# A minibinder on the helical face of a DinB family protein

The surface covered by the binder was a set of helices, bordered by loops, on a DinB family protein from Bacteroidota. It mixed aromatic side chains with polar and charged ones. Both the structures and the binding outcomes described here came from computation, not experiment.

Target sequence: MRSLFLLCLCCIASSSAAQDTAFIREVLQKWKNAEAYTLEVAEAMPSEQYGFQPMDEERTFSGQLVHMAQNMTWLAGEKLSGKKFEHPLNKKETLSPAEVLELLKVSFAYARDVVANLPPEQLSEKVDFFAGPMSKRQIILLMHDHLTHHRGQLIVYLRLNGIKPPRYRGW

Starting binder, 68 residues: QSFEDMFRELARALGPDGAAAIRALRSFVEQNGNAEFRRFFRRQFRRFRRRGGTASSARALMQAPIFQ

Here is the predicted structure of the unmutated complex.
């Protein structure tokens, strides 16, 4: 009975580790597509229209993209790795459209690297969050939700400027 | 008005339970403080004050610069 019990515990632990490893792999595949989708949206707006905002309360098109990059790297750094994102463009006072695209690319690369190097057993680890403690798995889901939230807003920005958005590729 | 002055006002409104949120916001500002972020944050801070500087309005402000 003890040997069978130990075998059952090993099988349960193996299955949980495999599921956590698969989660990370699938998130990374999805984020690669999310990066491509986000860049297609960003590149669809003419450079001279990056200052567009629907109303004073909303960020500009440029500001939305910078905000997406900054949120993603801050969550990854503060909540997943403990290693701050440091890049000159993230501190630059005003970015050209080309610099915004570059910041997006380096920010996605940073977030992917952090998630790819996250030990799968840490996914259940709780971190402090202002809305109450969250697991690192929940932080990763939040990062993806936030990207989707703002990319959806930017689709509307494109339409308000008479630009057909890129085809849906949220898979 | 400096970010530290604004953080002190938010901390007073939130009380001791707001310390983690203030640490998060300070960390975000230190990493991400460009001109557009500062303009957005100051606009949200003025709304916080116009709404009475309450704990509720402070909590709403803490979310907007990071997530909205």
């Amino acid at each position: 009975m003890r040997s069978l019990f130990l075998l059952c515990l090993c099988c349960i632990a193996s299955s949980s580790a495999a599921q956590d490893t698969a989660f990370i792999r699938e998130v990374l595949q999805k984020w690669k597509n999310a990066e491509a989708y986000t860049l297609e949206v960003a590149e669809a707006m003419p450079s001279e229209q990056y200052g567009f905002q629907p109303m004073d309360e909303e960020r500009t098109f440029s500001g939305q993209l910078v905000h997406m990059a900054q949120n993603m790297t801050w969550l990854a750094g503060e909540k997943l790795s403990g290693k701050k994102f440091e890049h000159p463009l993230n501190k630059k006072e005003t970015l050209s459209p080309a610099e915004v695209l570059e910041l997006l690319k380096v920010s996605f690369a940073y977030a992917r690297d952090v998630v790819a190097n996250l030990p799968p057993e840490q996914l259940s680890e709780k971190v402090d969050f202002f809305a109450g403690p969250m697991s690192k798995r929940q932080i990763i889901l939040l990062m993806h939700d936030h990207l989707t939230h703002h990319r959806g807003q930017l689709i509307v920005y494109l339409r308000l400027n008479g630009i057909k958005p890129p085809r849906y590729r949220g898979w | 008005q400096s970010f530290e002055d604004m953080f002190r006002e938010l901390a007073r409104a939130l009380g001791p339970d707001g310390a983690a949120a203030i640490r998060a916001l300070r960390s975000f500002v230190e990493q991400n403080g460009n001109a557009e972020f500062r303009r957005f944050f100051r606009r949200q801070f003025r709304r916080f004050r116009r709404r009475g500087g309450t704990a509720s309005s402070a909590r709403a402000l803490m979310q907007a610069p990071i997530f909205q």

Helix 2 of the binder lay against the target's Gln70 and Trp74, while helix 3 reached the target's Arg59, Thr60 and Glu93. Helix 4 met a largely nonpolar region that included the target's Leu75, Phe129, Phe130 and Leu142. Each mutant was made from the running best, initially the starting binder, and compared with it. Every mutation was in the binder.

## Around the target's aromatic residues

The first mutant changed Ala20 to Leu in helix 2, where alanine had made no steady target contact. The prediction was better than for the starting binder. Leu20 packed on the target's Phe130, while the binder's Gln63 left that ring and its Phe67 left the target's Asn71. The longer nonpolar side chain probably covered aromatic surface beyond alanine's reach. This mutation was carried forward.

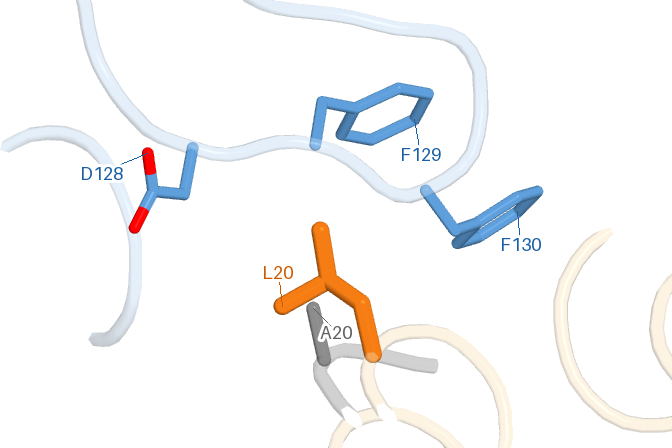
Ala20 to Leu beside Asp128, Phe129 and Phe130, with the old side chain gray, the new one orange and target residues blue. In every panel, a dashed line is a polar contact in that particular model; some don't hold up in repeat predictions, and the text doesn't count them.

Phe67 to Leu replaced a helix 4 ring that packed on the target's Phe129, Phe130, Leu142 and His146. Interaction with the target was predicted to be disfavoured. Leucine kept the backbone hydrogen bonds to the target's His146 and His150 but packed only on Phe130, suggesting that it was too small for the pocket.

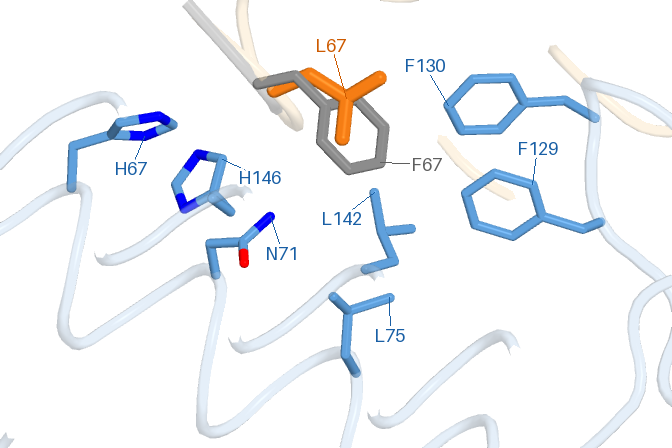
Phe67 to Leu among the target's Phe129, Phe130, Leu142 and His146.

Next came Ile66 to Pro. The isoleucine packed on the target's Trp74, and its backbone hydrogen-bonded to the target's Asn71. Modelled in complex, this mutant seemed a far weaker binder. Both contacts survived, so their loss was not the explanation. Proline lacks an amide hydrogen and, directly after the binder's Pro65, may have strained the helix.

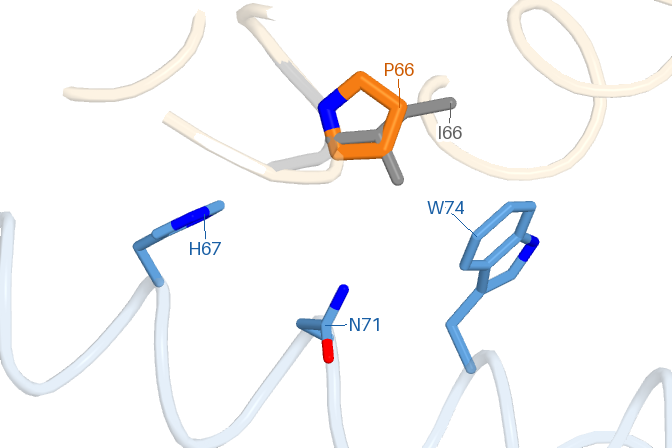
Ile66 to Pro near the target's Asn71 and Trp74.

## Helix 3 and its surroundings

One mutant combined Gly33 to Asp, at a loop position with no steady target contact, and Phe40 to Tyr, where the ring packed on the target's Arg59. Judged against the running best, the pair diminished predicted binding. Asp33 found no steady partner and Tyr40 kept the packing, so the contacts left the decline unexplained.

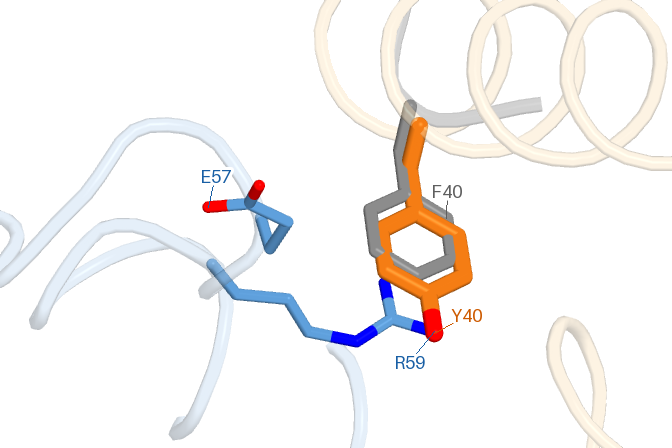
Phe40 to Tyr near the target's Glu57 and Arg59.

Phe40 to Tyr was then paired with Arg59 to Tyr, which changed the binder's own Arg59, a helix 4 residue without steady target contact. The binder was predicted to hold on about as tightly as the running best, which stayed in place. Tyr40 still lay on the target's Arg59, Tyr59 found no lasting partner, and the binder's Met62 gained packing on the target's Phe130. Tyrosine at position 40 seemed tolerable in this combination.

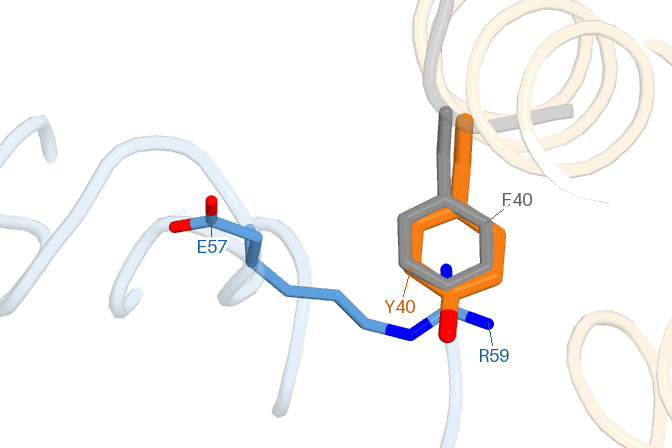
Phe40 to Tyr, from the mutant also carrying Arg59 to Tyr, beside the target's Glu57 and Arg59.

Arg47 to Glu reversed a helix 3 charge that only grazed the target's Glu57. The computed result was equivalent to the running best, and the mutation was not kept. Glu47 made no steady contact, suggesting that the original pairing of opposite charges had contributed little.

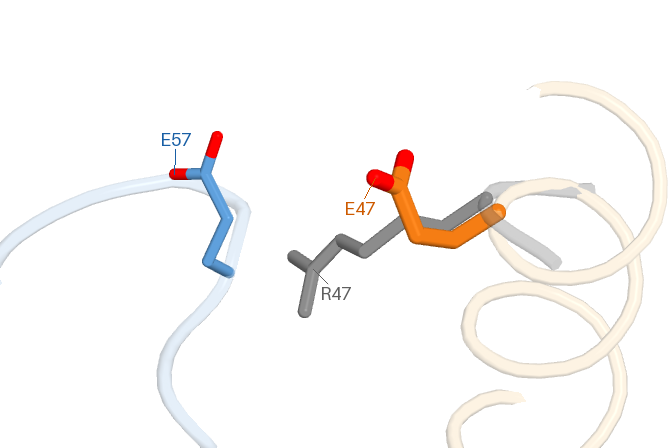
Arg47 to Glu near the target's Glu57.

## Helix 2 at the Phe130 loop

Ala21 to Thr altered a residue that packed on the target's Phe130 in the running best. The prediction disfavoured this mutant's interaction with the target. Thr21 only brushed the ring, perhaps because its branched, partly polar side chain fitted less neatly than a methyl group.

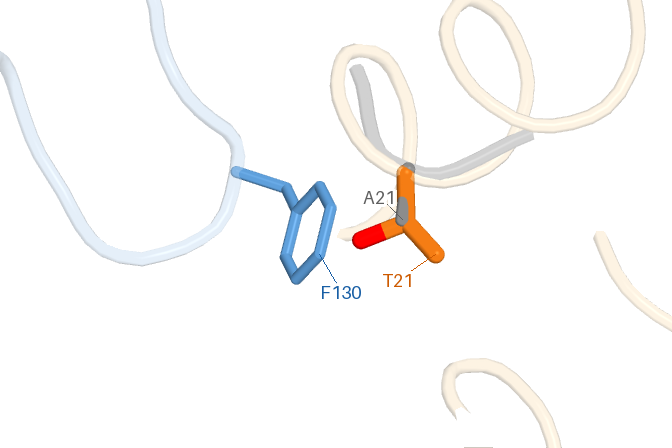
Ala21 to Thr beside the target's Phe130.

Leu20 to Arg put a charge where leucine had packed on the same ring. In the modelled complex, the mutant appeared to be a weaker binder. Arg20 packed on the target's Asp128 and Phe130 and formed a salt bridge with Asp128. That bridge may not have repaid the cost of stripping water from the charges and giving up leucine's hydrophobic surface.

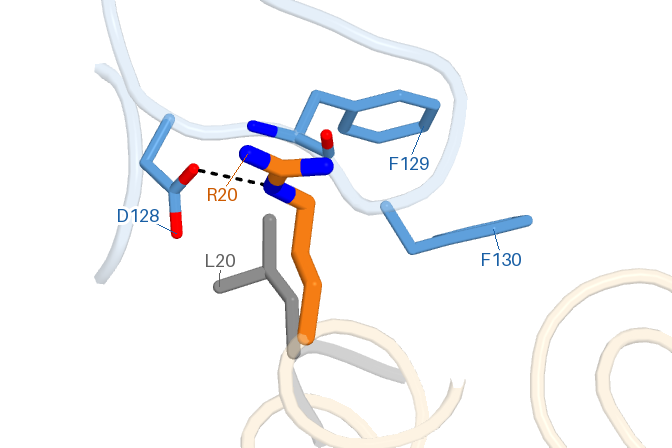
Leu20 to Arg beside the target's Asp128, Phe129 and Phe130.

## Helix 4 and the binder's tail

Gly33 to Asp, at the loop position lacking steady contact, was next combined with Pro65 to Val. The proline's backbone hydrogen-bonded to the target's Arg59. Relative to the running best, the pair improved predicted binding, and both mutations were carried forward. Val65 kept the hydrogen bond, and Asp33 lightly touched the target's Lys91. The binder's Met62 replaced its Ala21 against the target's Phe130, and its Phe67 regained the target's Asn71. Removing proline may have let helix 4 settle, although neither mutation was tested alone.

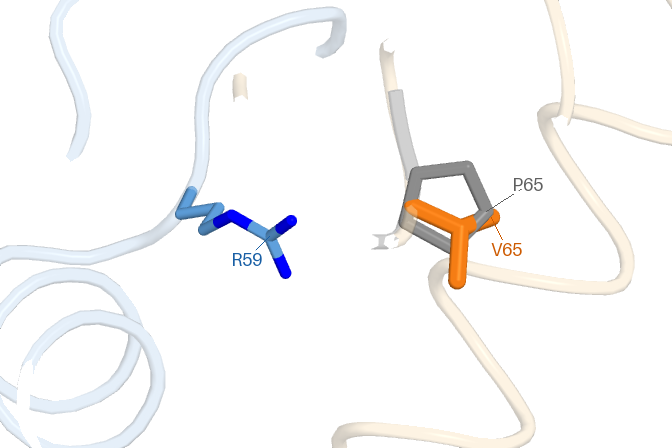
Pro65 to Val beside the target's Arg59.

Met62 to Val shortened a side chain now resting on the target's Phe130. The binder was predicted to grip more tightly, and this mutant became the running best. Val62 kept the contact, while the binder's Ile66 gained the target's Phe130 and its Phe67 gained the target's Leu75. The binder's Ala64 lost a backbone hydrogen bond to the target's Arg59. The compact valine plausibly let its neighbours pack more closely.

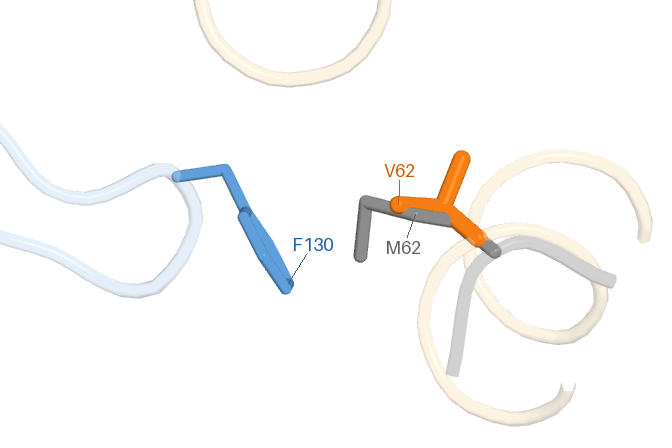
Met62 to Val against the target's Phe130.

Ile66 to Gln placed an amide where isoleucine touched the target's Trp74 and Phe130. The prediction was far worse than for the running best. Gln66 kept Trp74 and the backbone bond to the target's Asn71 but lost Phe130, as did the binder's Leu20, Ala24 and Val62. A polar group here apparently unsettled the whole hydrophobic cluster.

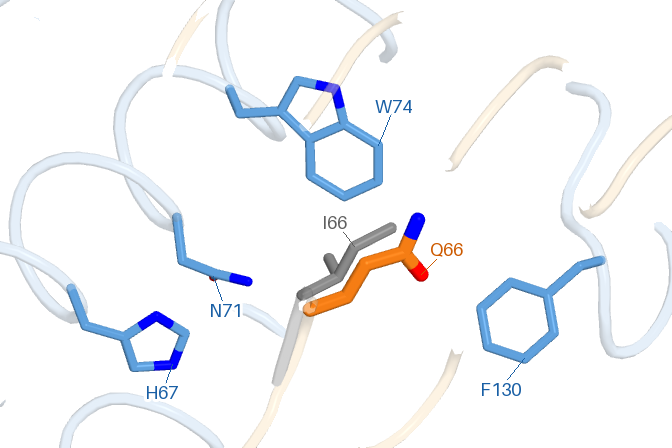
Ile66 to Gln near the target's Asn71, Trp74 and Phe130.

Gln68 to Leu changed the terminal residue, whose backbone hydrogen-bonded to the target's Arg59. Predicted interaction was essentially unaffected, and glutamine was retained. Leu68 lost that bond and merely skimmed the target's Arg59, His67, His149 and His150, so this position probably contributed little.

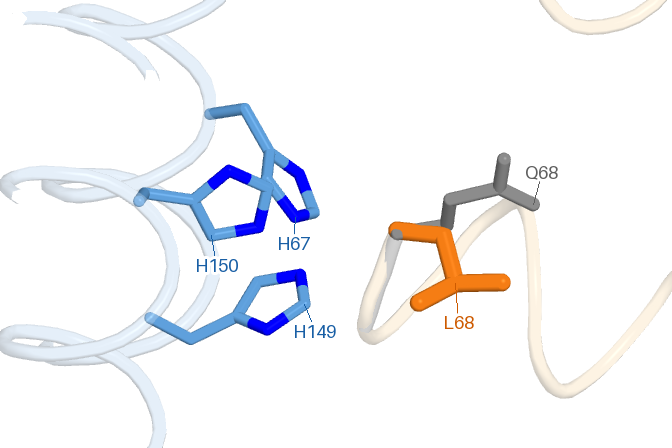
Gln68 to Leu near the target's His67, His149 and His150.

## The cluster shared by helices 2 and 4

Ile66 to Val and Phe67 to Lys together changed the residue spanning the target's Trp74 and Phe130 and the ring occupying the adjacent pocket. When modelled, this mutant seemed a far weaker binder. No reliable bound arrangement emerged, so its contacts could not be read. A charge in a largely nonpolar pocket was a plausible cause, but the mutations were not separated.

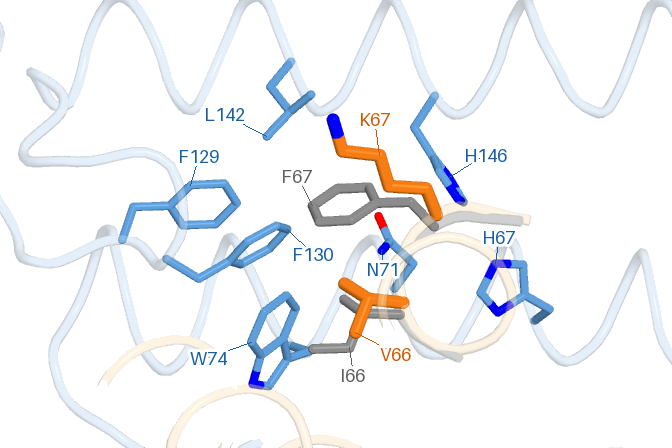
Ile66 to Val and Phe67 to Lys with the target's Trp74, Phe129, Phe130 and Leu142.

Leu20 to Val accompanied Ile66 to Phe. Leucine now touched the target's Asp128 and Phe130, and isoleucine its Trp74 and Phe130. Against the running best, this pair reduced predicted binding. Both replacements kept those contacts, and Val20 added the target's Phe129. However, the binder's Ala24 lost Trp74 and Phe130, and its Ser27 lost a hydrogen bond to Trp74. The bulkier Phe66 may have displaced helix 2, though Val20 could also have contributed.

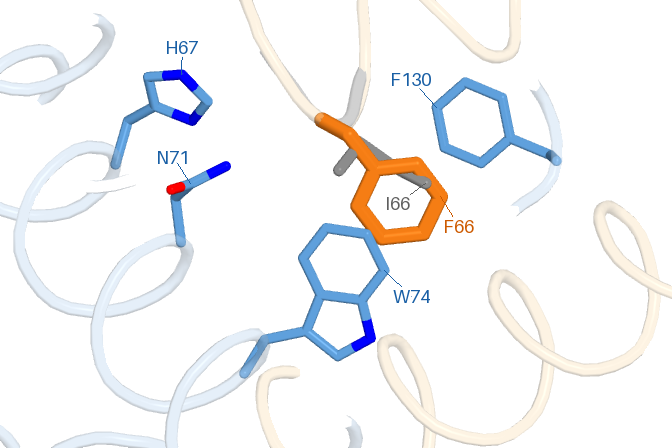
Ile66 to Phe near the target's Trp74 and Phe130.

Another mutant joined Ala24 to Leu with Glu36 to Gly. Alanine packed on the target's Trp74 and Phe130, while glutamate hydrogen-bonded to its Thr60. The binder was predicted to hold on more loosely. Leu24 added the target's Phe129, but the binder's Leu20 left Phe130, and Gly36 lost the Thr60 bond. Crowding, that missing bond or glycine's tendency to loosen helices could each have been responsible.

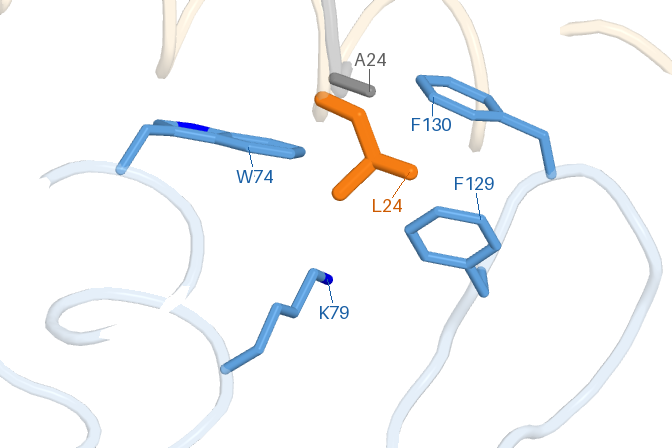
Ala24 to Leu near the target's Trp74, Phe129 and Phe130.

Val62 to Leu and Ile66 to Ala altered two residues that both rested on the target's Phe130. Interaction was computed to be less favourable. Leu62 kept the ring, but Ala66 and the binder's Ala24 lost it, although Ala66 still touched the target's Trp74. Alanine was probably too short to span both rings, but its effect was not isolated.

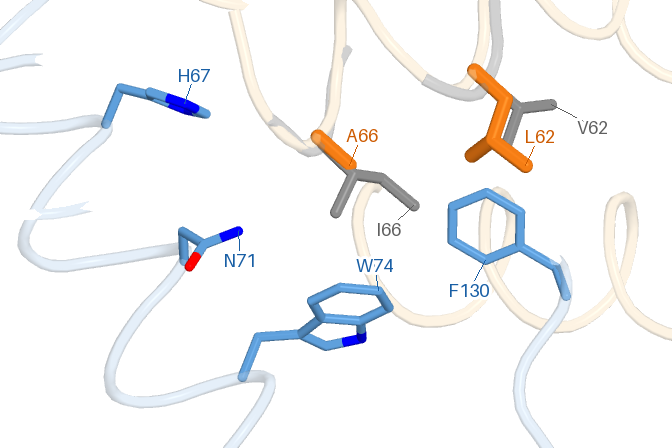
Val62 to Leu and Ile66 to Ala near the target's Trp74 and Phe130.

Val62 to Tyr and Ile66 to Leu changed the same pair beside Phe130. The modelled mutant seemed about equal as a binder and was not kept. Tyr62 packed on Phe130, and Leu66 spanned the target's Trp74 and Phe130. Leucine apparently preserved isoleucine's role, and position 62 had room for a ring in this combination.

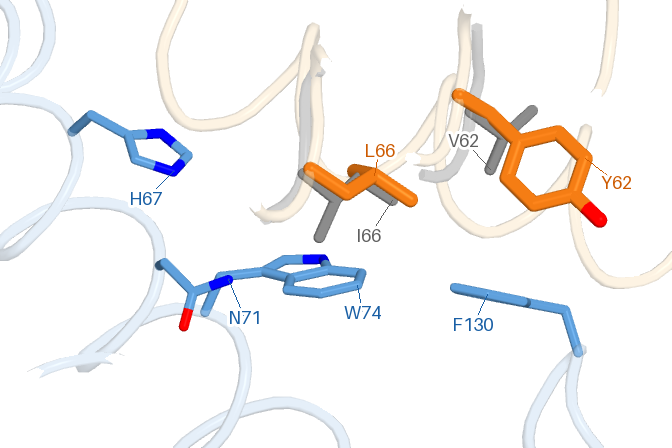
Val62 to Tyr and Ile66 to Leu near the target's Trp74 and Phe130.

Leu20 to Ile moved the branch point of the side chain touching the target's Asp128 and Phe130. Judged against the running best, it left predicted binding about unchanged, and leucine stayed. Ile20 kept both contacts and added the target's Phe129, suggesting that similar hydrophobic bulk mattered more than exact shape.

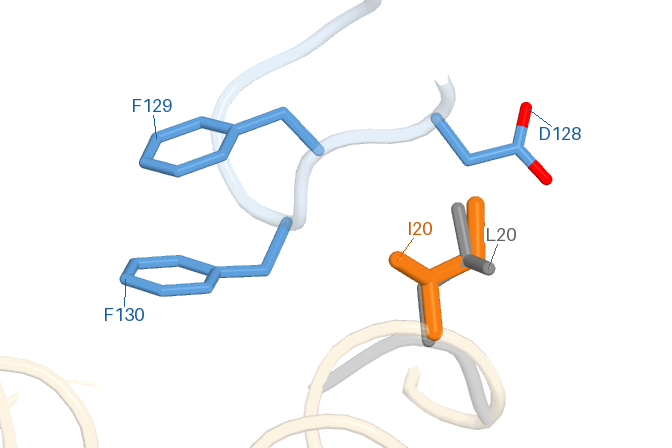
Leu20 to Ile beside the target's Asp128, Phe129 and Phe130.

## The interface as a whole

The overall best design carried Ala20 to Leu, Gly33 to Asp, Met62 to Val and Pro65 to Val. It was predicted to bind far better than the starting binder, with a confidently modelled interface.

Final binder: QSFEDMFRELARALGPDGALAIRALRSFVEQNDNAEFRRFFRRQFRRFRRRGGTASSARALVQAVIFQ

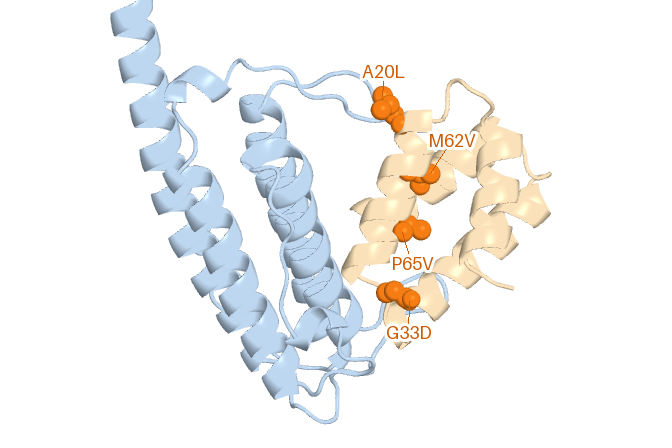
The final complex, with the target pale blue, the binder pale orange and side chains that differ from the start as orange spheres.

The predictions favoured a hydrophobic cluster around the target's Trp74 and Phe130, anchored by the binder's Phe67 in the neighbouring pocket. On the binder, they favoured leucine or isoleucine at position 20, alanine at 21, valine over methionine at 62, and isoleucine, or possibly leucine, at 66. Asp33 and Val65 were supported only as a pair, and positions 47 and 68 appeared permissive.

Polar contacts from the binder's Ser27, Gln31, Asn32, Glu36 and Arg38 bordered this core, although their individual worth was not tested. The predictions argued against arginine at 20, threonine at 21, proline or glutamine at 66, and replacing the ring at 67 with leucine or, probably, a charged side chain.